# Antibody edits against a DUF1659 domain-containing protein

Target, a DUF1659 domain-containing protein from Bacillaceae: MAVMSNPYDTRLILVFYVGDDEDGNPIERSKTFSRVKPTATDEDLYQVAQALASLQTHLLVETERADRATLINIE

Starting Fv, with VH and VL each numbered sequentially: VH: QVQLQESGPGLVAPSQSLSITCTVSGFSLTKNGVNWVRQPPGKGLEWLGMIYKTGSTYYNSALKSRLSISKDNSKSQVFLKMNSLHTDDTARYYCARRGLSTFLYWGQGTTVTVSS VL: DIVLTQSPASLSASVGETVTITCRASGNIYNQLAWYQQKQGKSPQLLVYYASNLADGVPSRFSGSGSGTQYSLKINSLQPDDFGSYYCQHFLSFPLTFGGGTKLEIK

Co-folded model of the target and the binder:
């Protein structure tokens, strides 16, 4: 069996802390950037996230990468 | 009610590693993070790092190479490990949780002495 | 990293006096600053969040103010219970650094 991964959708997600709810748990706001090149490195995405975070005042608490790929049997 | 309690070794030799446990109650580590702060005798507060609810960690830049923060959500425990201890690492070590976007809840702290 | 510089490092004042402690940030922190009180042998306790909001149970003789890089904690009508150390801390970005502290002695 020879299975190949075909990446087709990459997203960069920035999660910001924007306050606390009535239970004292963090309230988060996410910003998602779609159509990211699947070949973008984790290091480049992290640097972009840091640069974007520096342009606003909420604490960046997560930098996430979401990749989707089809799995194809080529045999 | 939110409570945090630190437990540590008390006395540790230089060059060894420090391990401190923060046991929490009144909230879930899957819903809120925990910060570590230390205070050398007679000196000010120093933020060491944080573990967020997701497990992501952030560290004091000067200490990052020697620090590791981890947790066990099911045991309600957060762990601080510091390698290559110096006598300057003698301090009271606190864990704290955010509220009102600040450190609203603090443990009572545990004193660690680094001495031969 | 944002550096917070507190002044004065220590001060003495009489009961009933008014004192002001300052915290200067190395860059704009957009009011994302807290003040803590720490009595000797005790854990820090939150006094002020978002530069000017009093935490629950904090007497109204405490007030925080400032913006940008300059922030202050003012204590009106000092009481014997107010002696101890005071720290500022910012929450703009990691690392979440503290100021160097101010020791308040009441005489």
């Amino acid at each position: 069996m020879a299975v190949m991964s075909n990446p087709y959708d990459t997203r960069l997600i920035l999660v910001f802390y924007v306050g606390d709810d009535e239970d004292g748990n963090p309230i988060e706001r996410s910003k998602t950037f779609s159509r990211v090149k699947p070949t973008a490195t984790d290091e480049d995405l992290y640097q972009v996230a840091q640069a974007l975070a520096s342009l606003q005042t909420h604490l960046l608490v997560e930098t996430e990468r979401a990749d989707r790929a089809t799995l194809i049997n080529i045999e | 009610q939110v409570q945090l309690q630190e437990s540590g070794p008390g006395l540790v030799a230089p060059s060894q590693s420090l391990s401190i446990t923060c046991t929490v109650s009144g909230f879930s580590l899957t819903k809120n993070g925990v910060n570590w702060v230390r205070q050398p005798p007679g000196k000010g507060l120093e933020w060491l790092g944080m573990i967020y609810k997701t497990g992501s960690t952030y560290y004091n830049s000067a200490l990052k190479s020697r620090l590791s923060i981890s947790k066990d959500n099911s045991k309600s425990q957060v762990f601080l490990k510091m390698n290559s201890l110096h006598t300057d690492d003698t301090a009271r070590y606190y864990c704290a949780r955010r509220g009102l976007s600040t450190f609203l809840y603090w443990g009572q702290g545990t004193t660690v002495t680094v001495s031969s | 990293d944002i550096v917070l510089t507190q002044s004065p490092a220590s001060l003495s004042a009489s009961v009933g006096e008014t004192v002001t402690i300052t915290c200067r940030a190395s860059g704009n922190i957009y009011n994302q600053l807290a003040w803590y009180q720490q009595k000797q042998g005790k854990s820090p306790q939150l006094l002020v969040y978002y530069a000017s909001n009093l935490a629950d149970g904090v007497p109204s003789r405490f007030s925080g103010s400032g913006s940008g890089t300059q922030y202050s904690l003012k204590i009106n009508s000092l009481q014997p219970d107010d002696f101890g150390s005071y720290y500022c801390q910012h929450f703009l970005s990691f690392p979440l650094t503290f100021g160097g502290g101010t020791k308040l002695e009441i005489k």

Every structure and effect described here is predicted, and none rests on measurement.

## The VH loops and VL CDR3

Problem: VH Y52 hydrogen-bonds to target E28 and lies against P26, V61 and E62; VL F94 rests on target L59. Predict how VH Y52->M + VL F94->K affects complex formation.

Solution: It is predicted to be disfavoured. The pose shifts, with VH M52 against target D23 and VL K94 lacking a steady partner. Losing both aromatic surfaces probably unseats the binder.

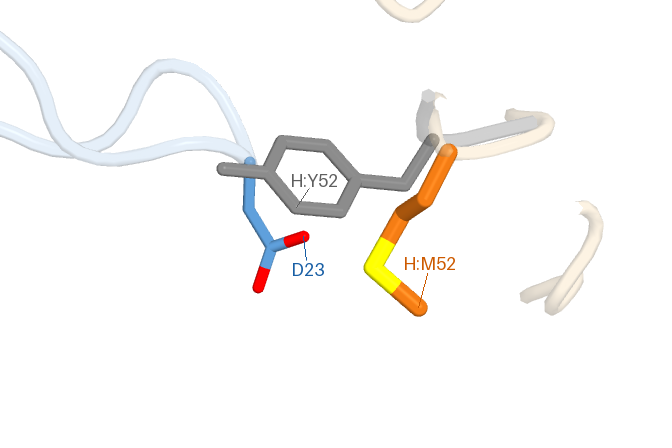
VH Y52->M near target D23, with the old binder overlaid on the new pose (old side chain gray, new orange, target blue). Each close-up shows one of several predicted models, with close polar atoms joined by dashes; the discussion ignores those that don't recur across predictions.

Problem: VH N32 hydrogen-bonds to the target's G24 backbone, and VH S56 to target E62. Is VH N32->H + VH S56->N likely to gain or lose affinity?

Solution: It is likely to lose affinity. VH N56 bonds to the target's V61 backbone instead, while VH H32 only grazes G24 to P26. VH R97 also loses target G24, suggesting that histidine crowds this spot.

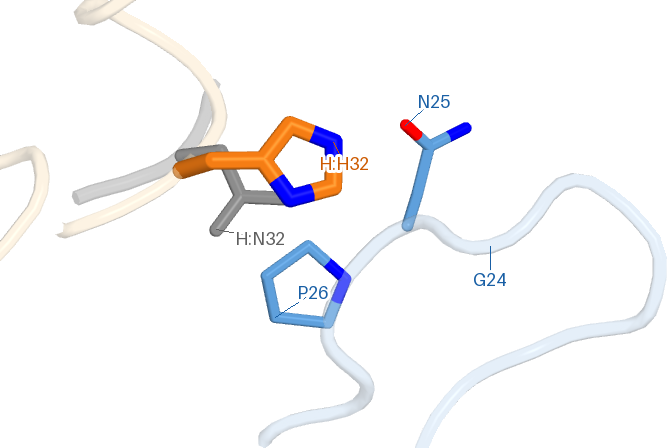
VH N32->H beside target G24, N25 and P26.

Problem: VH Y58 bonds to the backbone of target V61, which VH Y52 also touches. Does VH Y52->L + VH Y58->R make a weaker binder?

Solution: Yes, it is predicted to be weaker. VH L52 moves to target D23, VH R58 finds no lasting contact, and neighbouring bonds to target G24, E28 and E62 disappear. The tyrosines may position this whole face.

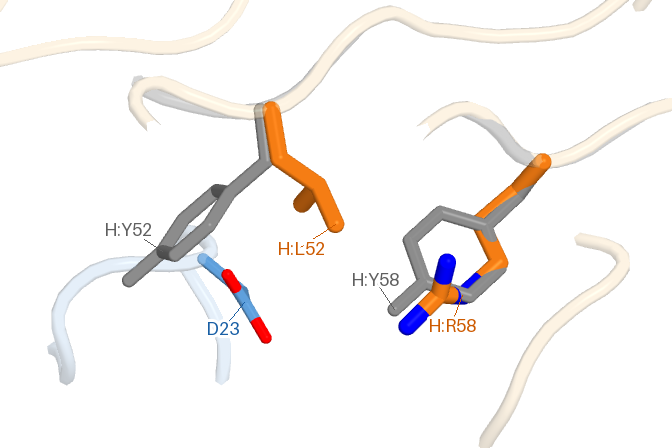
VH Y52->L + VH Y58->R with target D23, the old binder overlaid on the new pose.

Problem: VH Y52 and VH S56 bond to target E28 and E62, respectively. Does VH Y52->K + VH S56->R improve binding?

Solution: No, predicted binding is far worse, and no reliable pose emerges. Opposite charge alone apparently cannot replace a fitted ring and a short hydroxyl.

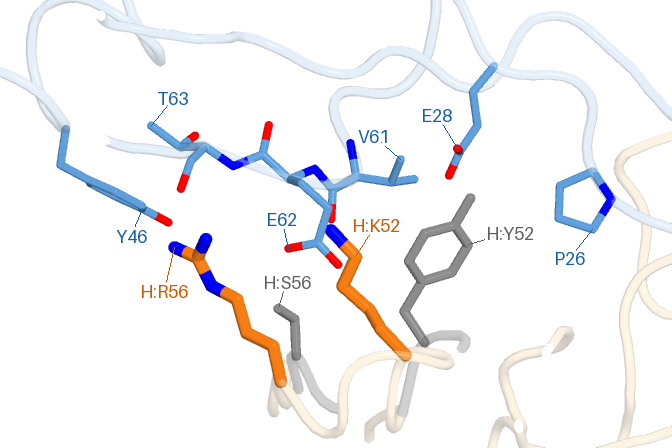
VH Y52->K + VH S56->R overlaid on the earlier pose, near target P26, E28, V61 and E62.

Problem: VH N32 holds the target's G24 backbone, and VL F94 covers target L59. How is binding affected by VH N32->H + VL F94->P?

Solution: Very negatively, in the prediction, with no dependable pose. Proline may distort VL CDR3, compounding the loss of asparagine.

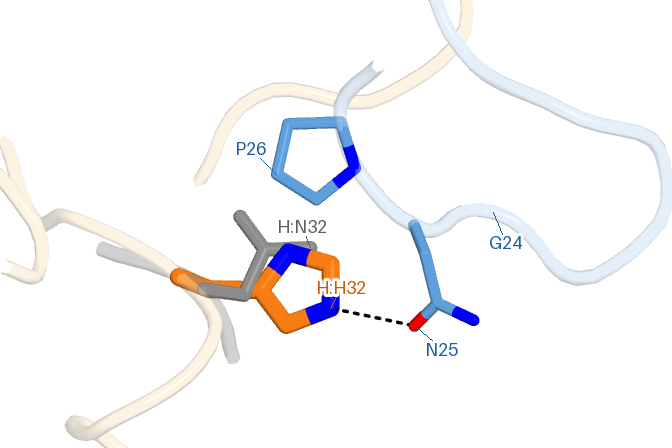
VH N32->H with target G24, N25 and P26.

## Around target T57 and E62

Problem: VH T54 bonds to target E62, and VL L92 leans on target T57. Predict the effect of VH T54->L + VL L92->K on complex formation.

Solution: It is predicted to be favoured, and this candidate becomes the current lead. VL K92 keeps target T57 and bonds to the backbone of A53 and Q56, plausibly capping a helix end. That may outweigh VH L54 scarcely reaching target E62.

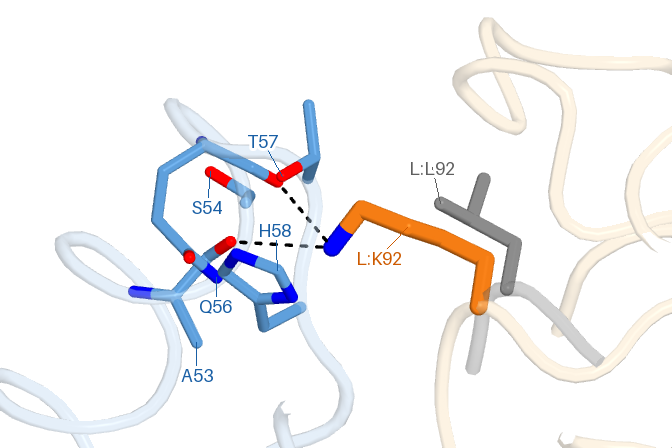
VL L92->K beside target A53, Q56 and T57.

Problem: VH S56 bonds to target E62, and VL K92 to the target's A53 and Q56 backbone. Assess the likely affinity change for VH S56->T + VL K92->F.

Solution: Affinity probably holds, and the current lead stays. VH T56 retains its bond, while VL F92 simply packs against target T57. Lysine's bonds seem replaceable, unless threonine masks their loss.

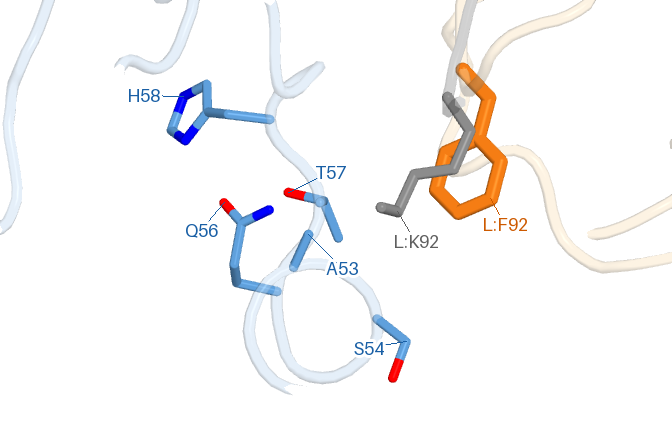
VL K92->F beside target A53, Q56 and T57.

Problem: VH L54 skims target E62, and VL Q32 bonds to the target's T57 backbone. Does VH L54->T + VL Q32->K weaken binding?

Solution: Yes, the model predicts weakening. VL K32 now meets target P26 and forms a salt bridge with E28, while VH T54 has no stable contact. These distant new partners suggest a displaced binder.

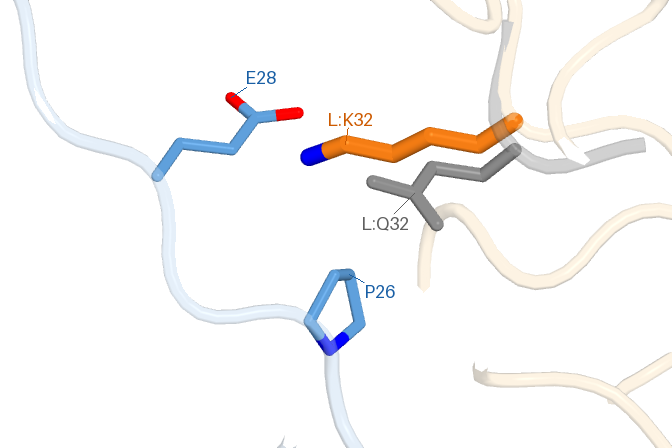
VL Q32->K near target P26 and E28, with the old binder overlaid on the new pose.

## The three VH loops

Problem: VH K31 lies on target N25, and VH N32 engages target G24 and P26. Does VH K31->R + VH N32->K improve binding?

Solution: No, binding is expected to be much worse, and the pose becomes uncertain. Longer side chains may not fit against this stretch of target.

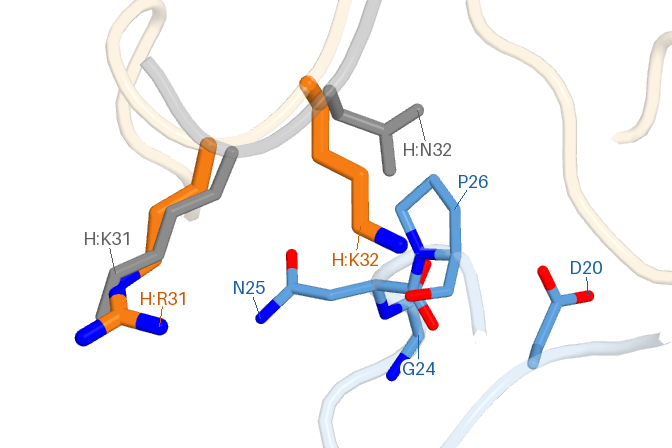
VH K31->R + VH N32->K overlaid on the earlier pose, near target D20, G24, N25 and P26.

Problem: VH S56 bonds to target E62, and VH R98 rests against target Y17. How does binding respond to VH S56->T + VH R98->M?

Solution: Positively, by prediction, so both edits enter the current lead. Each keeps its contact. Methionine may cover target Y17 without the cost of burying a charge, although neither edit is tested alone.

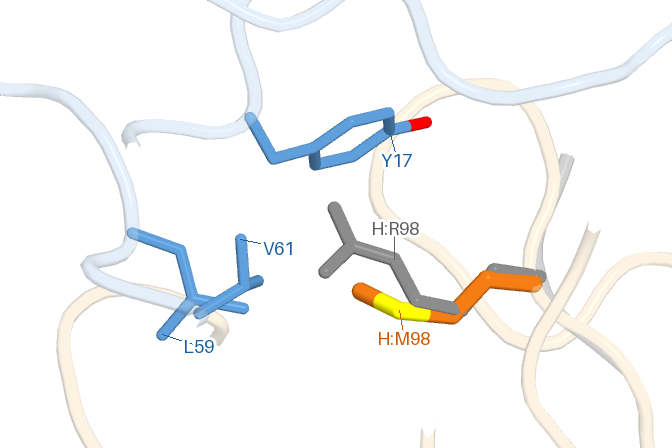
VH R98->M with target Y17, L59 and V61.

Problem: VH Y52 spans target P26, E28, V61 and E62, while VH L54 brushes E62. Predict how VH Y52->R + VH L54->H alters complex formation.

Solution: It is predicted to be disfavoured. VH R52 forms salt bridges to both target glutamates, but VH H54 has no steady partner and VH N32 loses target G24 and P26. The ring's shape seems more valuable than added charge.

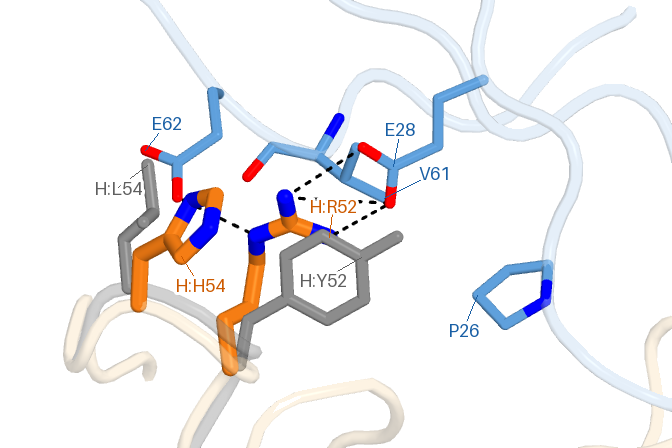
VH Y52->R + VH L54->H among target P26, E28, V61 and E62.

## The faces meeting target Y17, P26 and T57

Problem: VH S101 bonds through its backbone to target Y17; VL K92 contacts target A53, Q56 and T57. Is affinity likely to rise or fall with VH S101->Y + VL K92->R?

Solution: Likely neither, so the current lead stands. VH Y101 adds contacts along target Y17 to G19, and VL R92 bonds to the target's Q56 and T57 backbone. The contacts do not explain why nothing is gained.

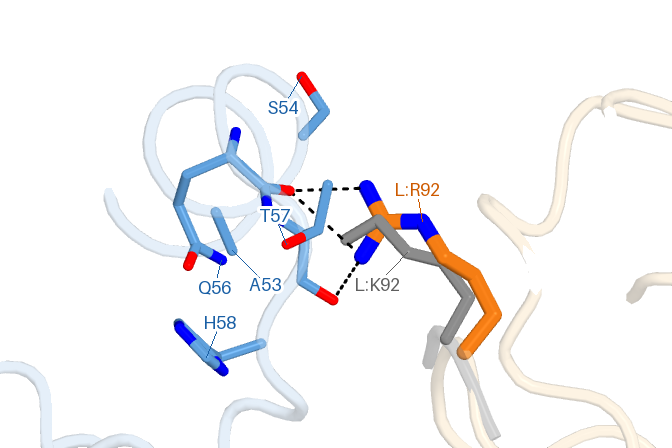
VL K92->R beside target A53, Q56 and T57.

Problem: VH N32 and VH Y58 bond to the target backbone at G24 and V61, respectively. Does VH N32->E + VH Y58->F make a weaker binder?

Solution: Yes, a far weaker one is predicted. VH E32 packs against target P26 and VH F58 against V61, but both bonds vanish. Neither new side chain can donate a hydrogen bond, and the acidic target loop may repel glutamate.

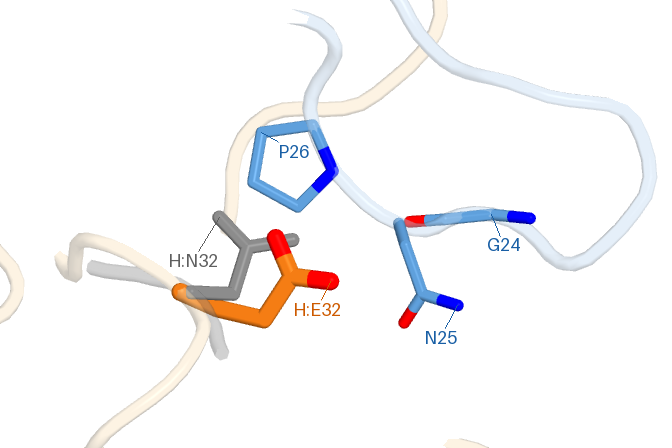
VH N32->E beside target G24, N25 and P26.

Problem: VL Y30 sits against target T57, and VL F91 hardly reaches target L59. Does VL Y30->T + VL F91->Q improve binding?

Solution: No, the predicted effect is roughly neutral, and the edits are dropped. VL T30 still meets target T57, and VL Q91 remains marginal. Neither ring appears essential.

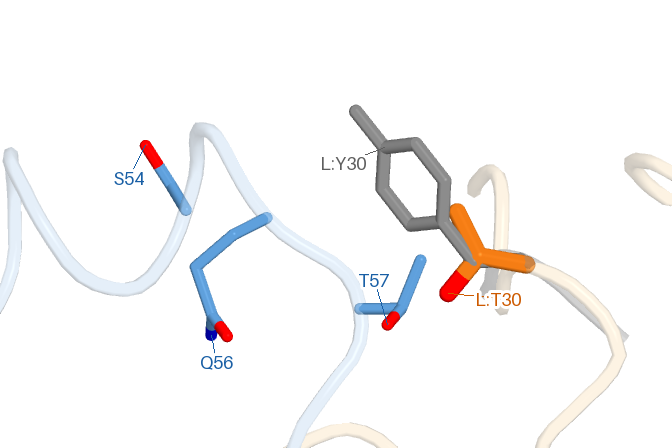
VL Y30->T near target S54, Q56 and T57.

Problem: VH K31 touches target N25, and VH Y52 reaches from target P26 to E62. How is binding affected by VH K31->R + VH Y52->P?

Solution: Predicted binding suffers greatly, with no trustworthy pose. Proline removes the ring and hydroxyl and may bend VH CDR2, though the arginine could also contribute.

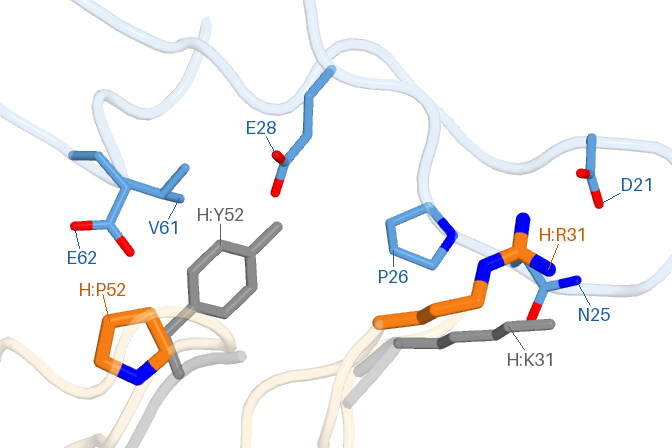
VH K31->R + VH Y52->P overlaid on the earlier pose, near target N25, P26, E28 and E62.

## VH CDR2 and VL CDR3

Problem: VH T56 bonds to target E62, and VL F94 covers target L59. Predict the outcome of VH T56->V + VL F94->L for complex formation.

Solution: It is predicted to be disfavoured. VH V56 only brushes target E62, and VL L94 only brushes target L59 and L60. Valine lacks the hydroxyl, and leucine probably offers too little surface.

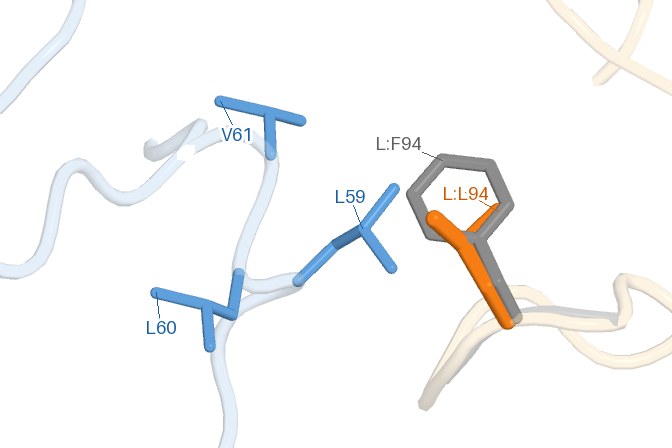
VL F94->L beside target L59, L60 and V61.

Problem: VH L54 makes slight contact with target E62, as VL S93 does with target L59. Assess whether VH L54->T + VL S93->L is likely to gain or lose affinity.

Solution: It is likely to gain affinity, and it becomes the current lead. VH T54 recovers its bond to target E62, and VL L93 packs against the target helix at A53 and S54. Either or both could explain the gain.

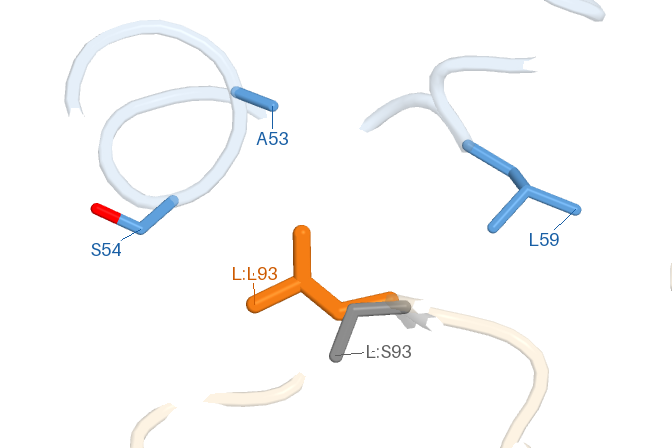
VL S93->L with target A53, S54 and L59.

## The whole interface

This last candidate is the best overall. It carries VH S56->T + VH R98->M + VL L92->K + VL S93->L, and is predicted to bind far better than the start, with a confidently modelled interface.

Final Fv: VH: QVQLQESGPGLVAPSQSLSITCTVSGFSLTKNGVNWVRQPPGKGLEWLGMIYKTGTTYYNSALKSRLSISKDNSKSQVFLKMNSLHTDDTARYYCARMGLSTFLYWGQGTTVTVSS VL: DIVLTQSPASLSASVGETVTITCRASGNIYNQLAWYQQKQGKSPQLLVYYASNLADGVPSRFSGSGSGTQYSLKINSLQPDDFGSYYCQHFKLFPLTFGGGTKLEIK

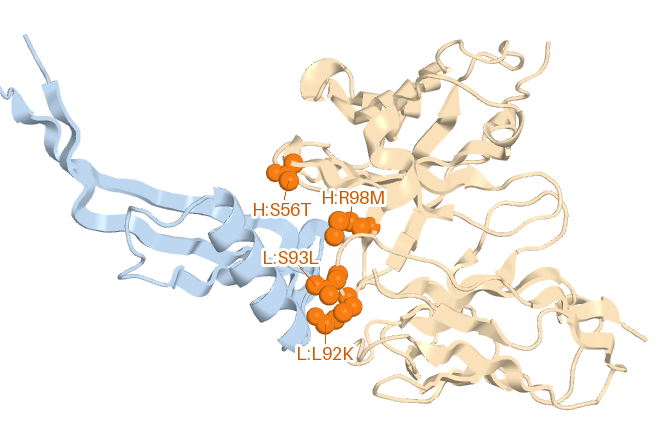
The final complex, with the target pale blue, the binder pale orange and side chains differing from the start as orange spheres.

The predictions favour VH Y52 spread across target P26, E28, V61 and E62, with small hydroxyl side chains at VH 54 and 56 facing E62. They also favour hydrogen-bond donors to the target backbone: VH N32 at G24, VH Y58 at V61 and VL Q32 at T57.

Nonpolar packing suits VH M98 on target Y17, VL F94 on target L59 and VL L93 on the target helix. Lysine works at VL 92, although arginine and phenylalanine appear tolerated.

Every candidate replacing VH N32, VH Y52 or VL F94 is predicted to bind worse, though always alongside a second edit. The predictions argue against proline at those aromatic positions, and against trading a well-fitted contact for positive charge merely because the target is acidic.